Interviewer: What is the target?

Designer: A thioredoxin from Cytophagales, one of a family of small proteins that reduce disulfide bonds.

Interviewer: The target sequence is: MIELAEDNLNEIIASNDKVMVQYGATWCGNCRVTKPKFKRMAGENEGIVFVYVDAEKLPNSRKLAEVNNLPTFAGFKNGSLVSQAAGNKTETITGILDEVTNN

The starting design, a 76-residue minibinder, is: SDEDYDEDFDELIEAVIDFFEDNGLEDLLEILYNILAANVNDMEEFYRKVYEVVSEKVDDEIKEEFEELYDKFFGN

Where is the site?

Designer: Mainly along the target helix carrying G29, R32, V33, P36, K37, K39 and R40, with T26 and N88 in nearby loops. It mixes positive charges with nonpolar surface and faces the binder's first two helices. Every structure and outcome here is computed, and none is measured.

Interviewer: Each step is compared with the parent, the best design so far. Take I13Y, in the binder's helix 1, where isoleucine rests against target R32.

Designer: The swap is predicted to be very damaging, and the model finds no reliable placement for the binder. The bulky ring probably fits poorly here.

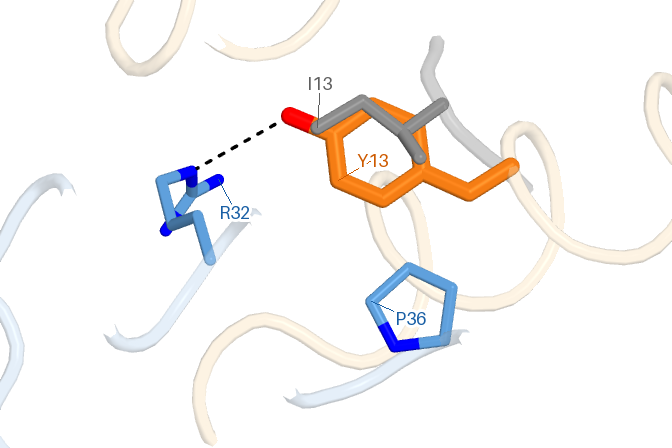
Binder swap I13Y near target R32 and P36, with the old side chain gray, the new one orange and target residues blue. These views use one predicted model apiece and draw its polar contacts as dashes; only those that persist from model to model count as bonds in the text.

Interviewer: And E14Q? That glutamate forms a salt bridge with target K39.

Designer: Predicted affinity is about unchanged, so the parent stays. Glutamine still lies against K39, which suggests the charge is dispensable.

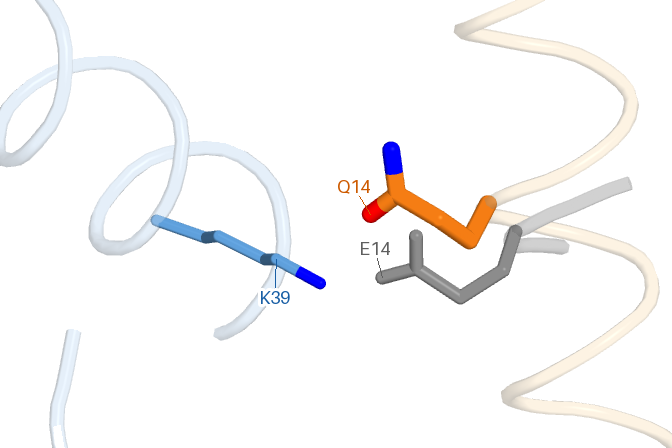
E14Q beside target K39.

Interviewer: E3D shortens a helix 1 side chain that pairs with target K57.

Designer: It is predicted to be harmless, but no gain. Aspartate makes no lasting target contact, so that salt bridge seems to contribute little.

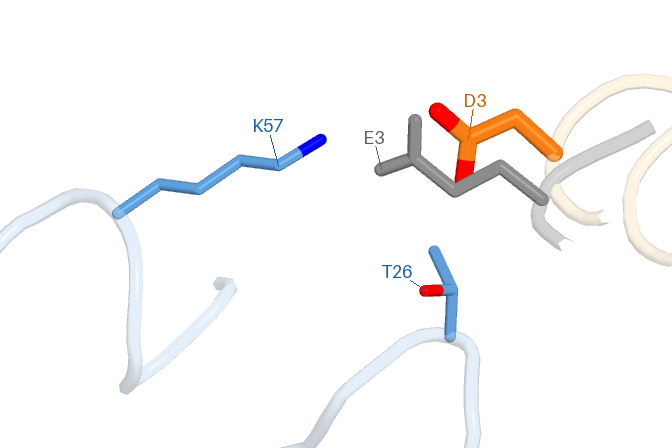
E3D with target T26 and K57.

Interviewer: What about L29E with Y33F, in helix 2? The leucine touches target R40, and the tyrosine touches P36 and K37.

Designer: This design is predicted to bind more tightly and becomes the parent. The binder shifts: E29 forms a salt bridge with K37, and F33 settles against target N30, V33, T34 and N88. Helix 1 gains contacts with V33, P36 and K37, while binder D6 loses its contact with T26 and its bridge to R32. The charge pair and the reseated ring could both help, and neither is tested alone.

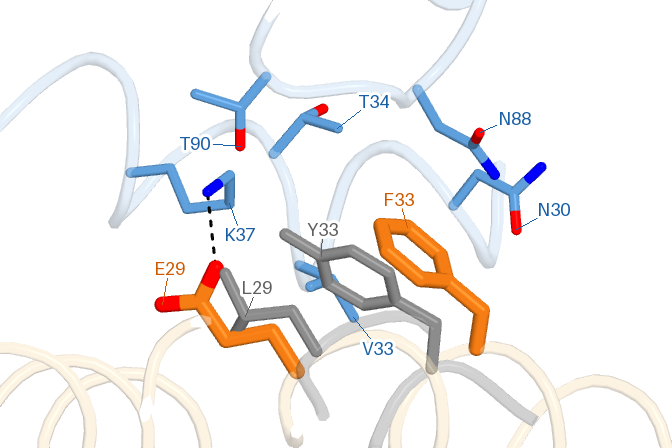
L29E and Y33F near target N30, V33, T34, K37 and N88, with the old binder laid onto the variant's pose.

Interviewer: Next, D10S with E29R. Binder D10 pairs with target R32, and E29 with K37.

Designer: The variant is far less likely to bind, by the model, and has no dependable pose. Both acids are gone and an arginine is introduced near a lysine, a plausible mismatch for this positive surface. The blame can't be divided.

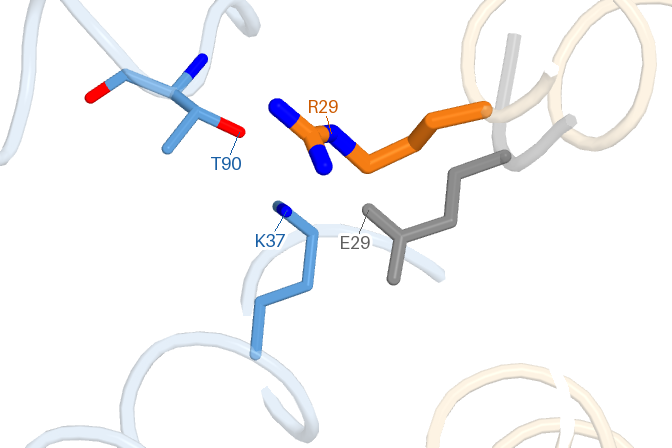
E29R near target K37 and T90, with the variant laid onto the parent's pose.

Interviewer: How about D10R with L36W? D10 has that bridge to R32, while binder L36 only grazes target G29, R32 and V33.

Designer: Predicted affinity is much lower, with no convincing complex. Arginine may repel R32, tryptophan may crowd the target helix, or both.

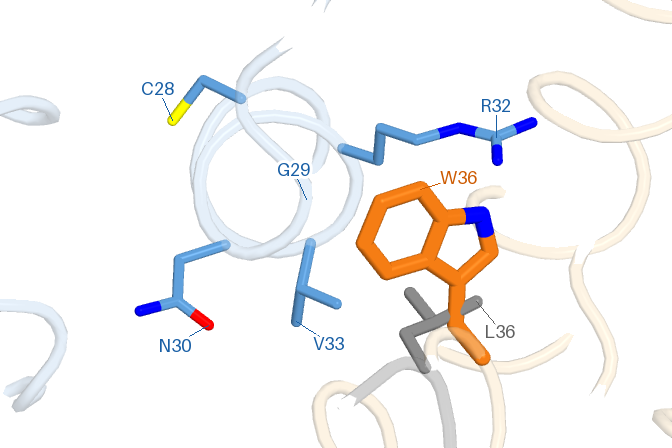
L36W near target G29, R32 and V33, with the variant laid onto the parent's pose.

Interviewer: D18Y replaces a helix 1 aspartate that forms a salt bridge with target R40.

Designer: That is predicted to be advantageous, and it carries forward. Tyrosine lies against P36 and R40 and hydrogen-bonds to the P36 backbone. Binder I17 trades contact with K37 for V33, and E21 stops packing against R40. A ring that covers the proline and adds a hydrogen bond apparently outweighs the lost charge pair.

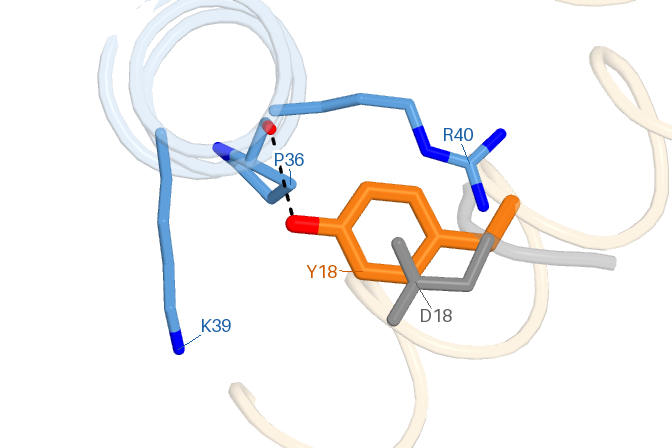
D18Y with target P36, K39 and R40.

Interviewer: Then Y18F, which removes the hydroxyl from that ring on target P36 and R40?

Designer: It is predicted to bind more weakly. Phenylalanine keeps both packing contacts but can't make the backbone hydrogen bond, which points to the hydroxyl as useful.

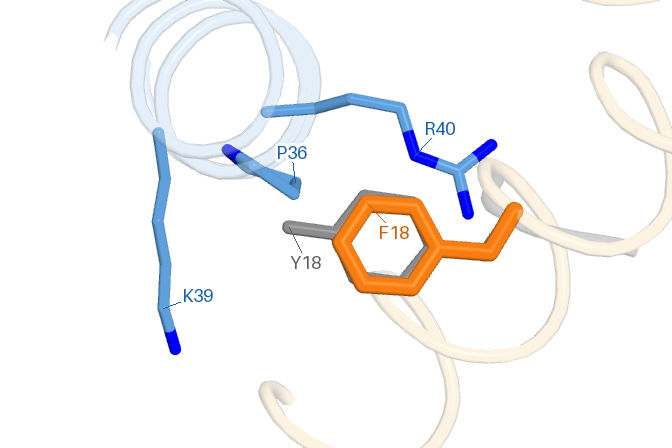
Y18F with target P36, K39 and R40.

Interviewer: Consider Y18Q with L36F. Y18 holds target P36 and R40, and L36 just brushes G29, R32 and V33.

Designer: The pair is predicted to be severely harmful, and the binder's placement becomes uncertain. Losing the tyrosine ring is a likely cause, though this step can't exclude the added bulk at 36.

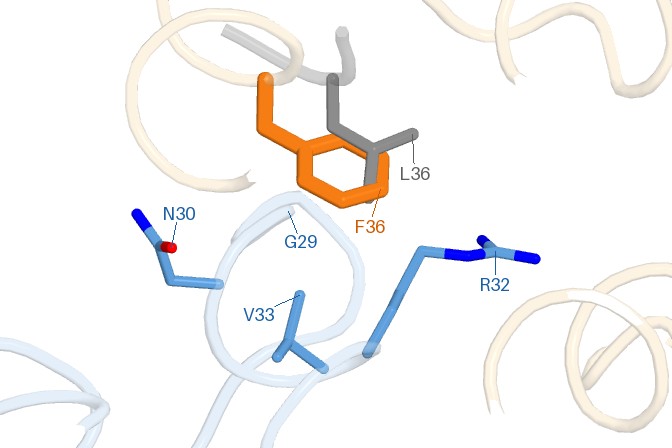
L36F near target G29, N30, R32 and V33.

Interviewer: L32I changes a helix 2 leucine that sits on target V33.

Designer: The swap is predicted to be tolerated, without displacing the parent. Isoleucine also touches V33, although binder I13 loses its contact there. Either greasy side chain seems adequate.

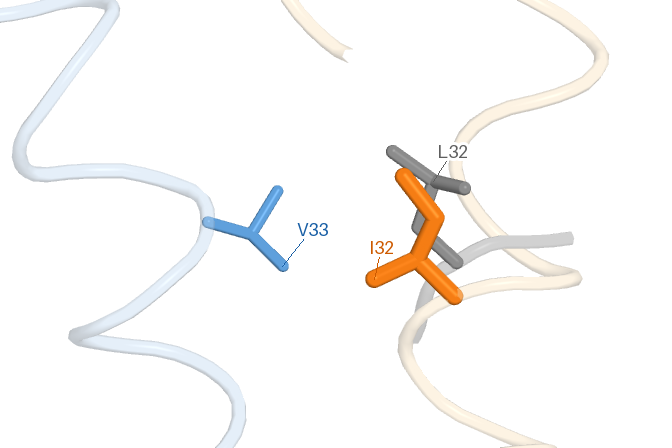
L32I against target V33.

Interviewer: And D6Q, in helix 1? The aspartate now hardly reaches target R32.

Designer: Predicted affinity stays about level, and the parent stands. Glutamine makes the same marginal contact, so the negative charge seems to be doing little.

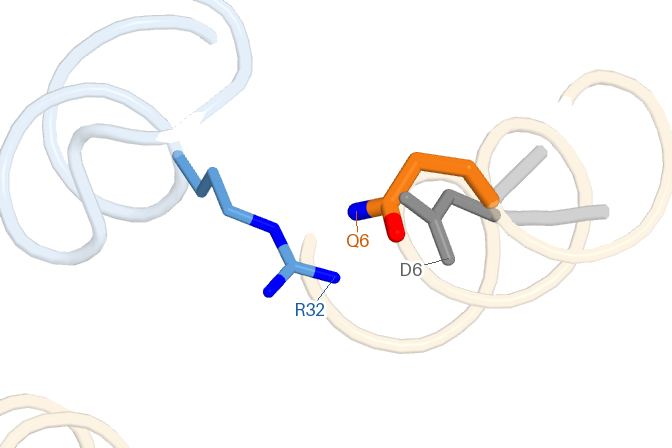
D6Q near target R32.

Interviewer: What does D6R do at that same spot, on the fringe of R32?

Designer: The design is more likely to bind, by the model, and is the new parent. R6 hydrogen-bonds to the backbone of target T26 and lies along R32. Its reach probably gains more than the neighboring positive charges cost.

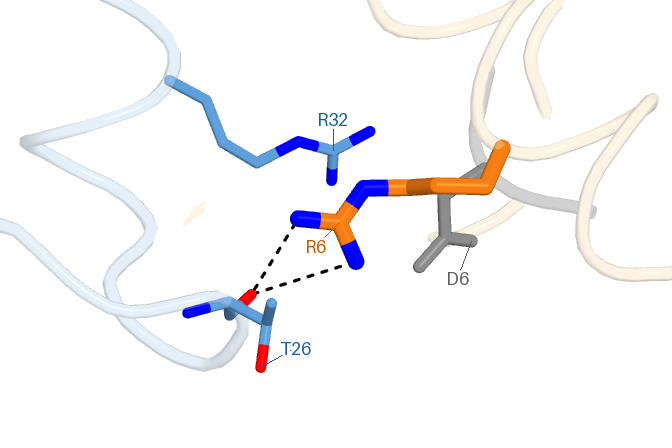
D6R with target T26 and R32.

Interviewer: Now E14D with Y18F. E14 touches target P36 and pairs with K39, while Y18 contacts P36 and R40.

Designer: Together they are predicted to be highly damaging. D14 still touches P36 but loses the salt bridge, and F18 keeps only R40. The drop is larger than for Y18F alone in an earlier parent, so shortening residue 14 may add to the harm.

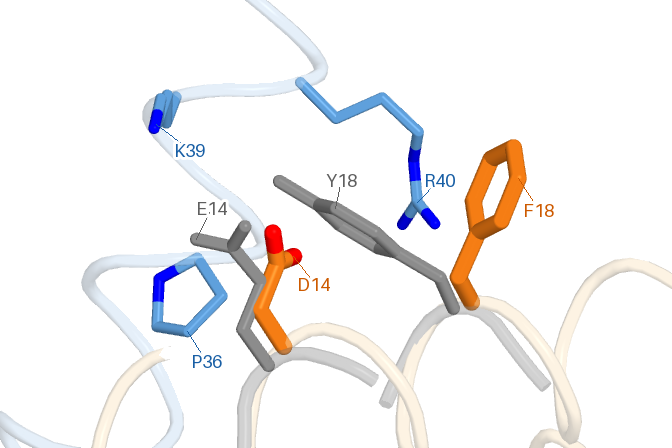
E14D and Y18F with target P36, K39 and R40.

Interviewer: What of I17V with Y70K? Binder I17 rests on target V33 and P36, and Y70, in helix 4, has no persistent target contact.

Designer: Predicted affinity is higher, so both carry forward. Valine keeps the same partners, and lysine stays off the interface. The contacts don't explain the gain, and neither swap can claim it alone.

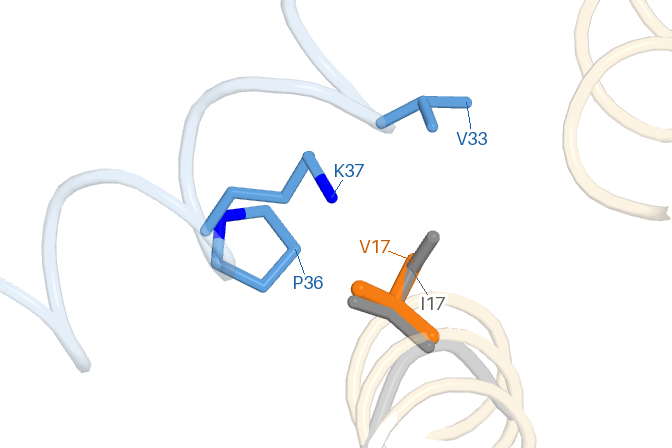
I17V with target V33, P36 and K37.

Interviewer: Take L36F with G75A. L36 now sits against target G29, while G75, in the binder's tail, makes no stable contact.

Designer: They are predicted to be harmless, with no advantage over the parent. F36 touches G29 and V33, R6 adds packing against T26, and A75 stays clear. Phenylalanine evidently can fit here, which turns suspicion toward Y18Q in the earlier pairing.

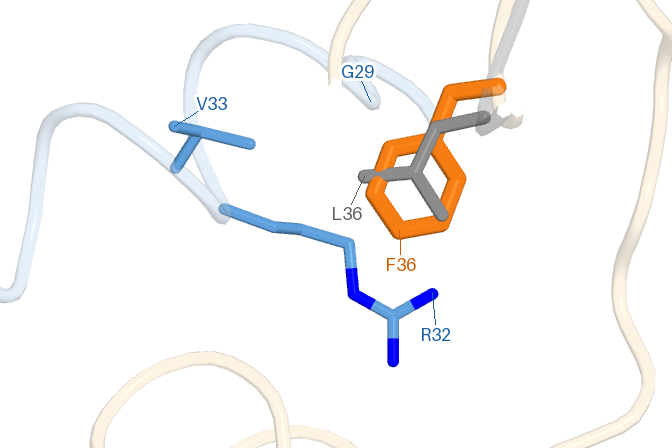
L36F with target G29, R32 and V33.

Interviewer: R6S replaces the arginine that bonds to the target's T26 backbone and lies along R32.

Designer: That is predicted to be harmful. Serine scarcely meets R32 and looks too short to reach T26.

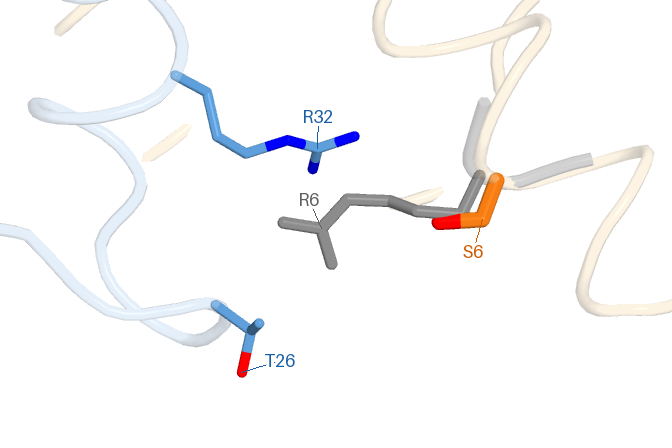
R6S near target T26 and R32.

Interviewer: And R6N, in place of the same arginine on T26 and R32?

Designer: This too is predicted to bind more weakly. Asparagine holds no consistent contact. Being able to donate a hydrogen bond seems insufficient without arginine's length.

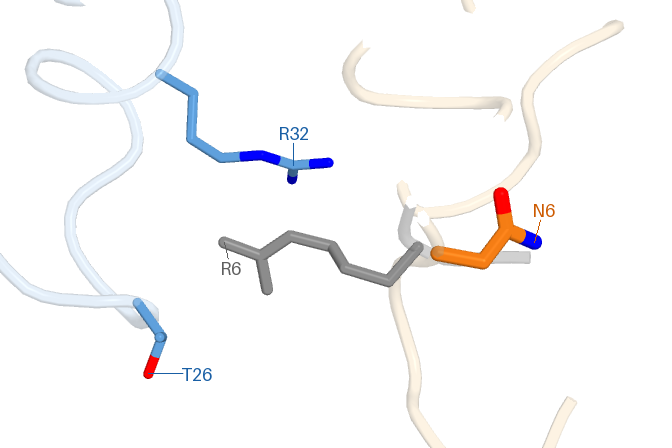
R6N near target T26 and R32.

Interviewer: What about Y18Q with E29Y? Y18 engages target P36 and R40, and E29 pairs with K37.

Designer: Predicted affinity is far lower, and no trustworthy pose emerges. The variant gives up both the ring at 18 and the acid facing K37. Either loss could be responsible.

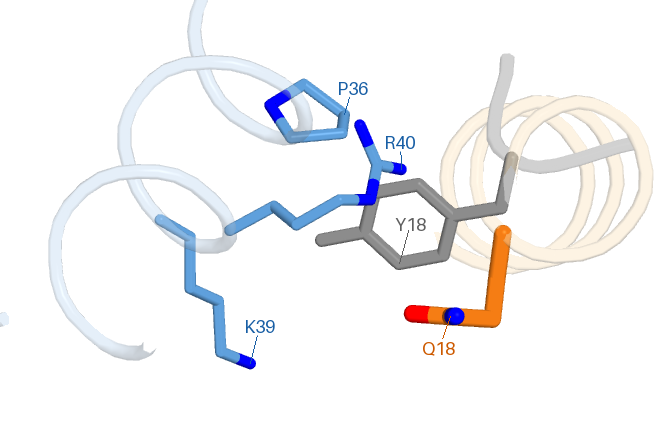
Y18Q near target P36, K39 and R40.

Interviewer: And I13Y with E26D? I13 touches target R32 and V33, while E26, in helix 2, skims K37 and T90.

Designer: The design is predicted to bind much more weakly. Y13 keeps R32 but loses V33, and D26 has no regular contact. Binder L36 gains contact with R32, while R6 loses its hydrogen bond to T26 and its packing on R32. Since I13Y alone is also predicted to be damaging, the ring is the likelier cause, perhaps by disturbing how helix 1 sits.

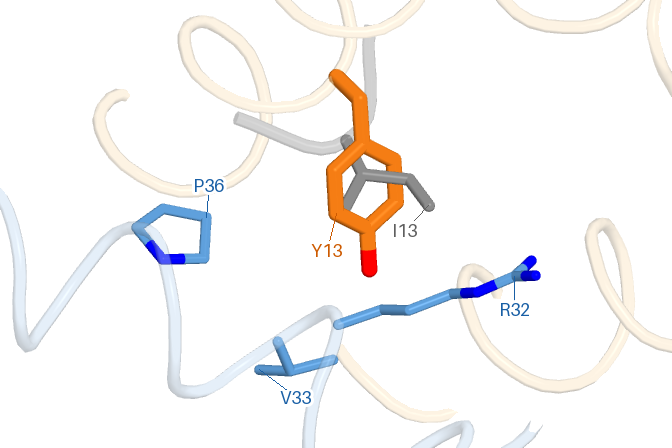
I13Y with target R32, V33 and P36.

Interviewer: Which design is best overall?

Designer: The one carrying D6R, I17V, D18Y, L29E, Y33F and Y70K. Its predicted affinity is much higher than the starting design's, and the model is confident of its interface.

Its sequence is: SDEDYREDFDELIEAVVYFFEDNGLEDLEEILFNILAANVNDMEEFYRKVYEVVSEKVDDEIKEEFEELKDKFFGN

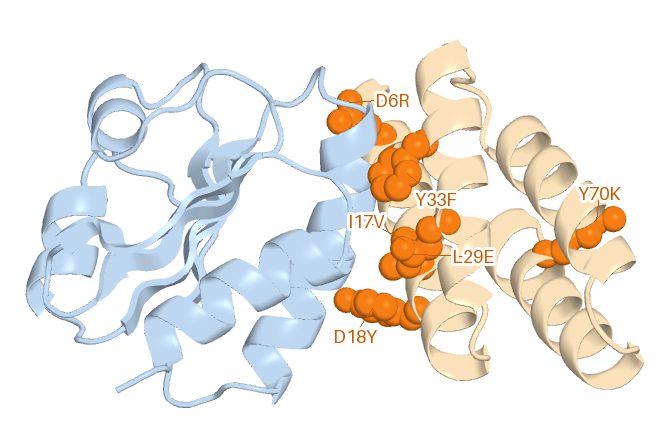
The final complex, with the target pale blue, the binder pale orange and side chains that differ from the start as orange spheres.

Interviewer: So what does this target want from a binder?

Designer: The predictions favor nonpolar side chains over target V33 and P36, bordered by acids that meet the positive charges. Binder I13, V17, L32 and F33 cover the middle, with F9 against R32 and L36 against G29. Position 13 prefers isoleucine to tyrosine, while 32 accepts isoleucine and 36 can accept phenylalanine.

Around that patch, binder D10 pairs with target R32, E14 with K39, E29 with K37, E21 with K37 and R40, and D22 with R40. Not every charge seems necessary, since glutamine serves at 14.

The clearest single preferences involve hydrogen bonds to the target's backbone: tyrosine at 18, which also covers P36 and R40, and arginine at 6, which reaches T26.

The predictions argue against tyrosine at 13, short side chains at 6, and losing the hydroxyl or ring at 18. They also discourage replacing the acids at 10 and 29, shortening 14, or putting tryptophan at 36, though that evidence comes only from paired swaps.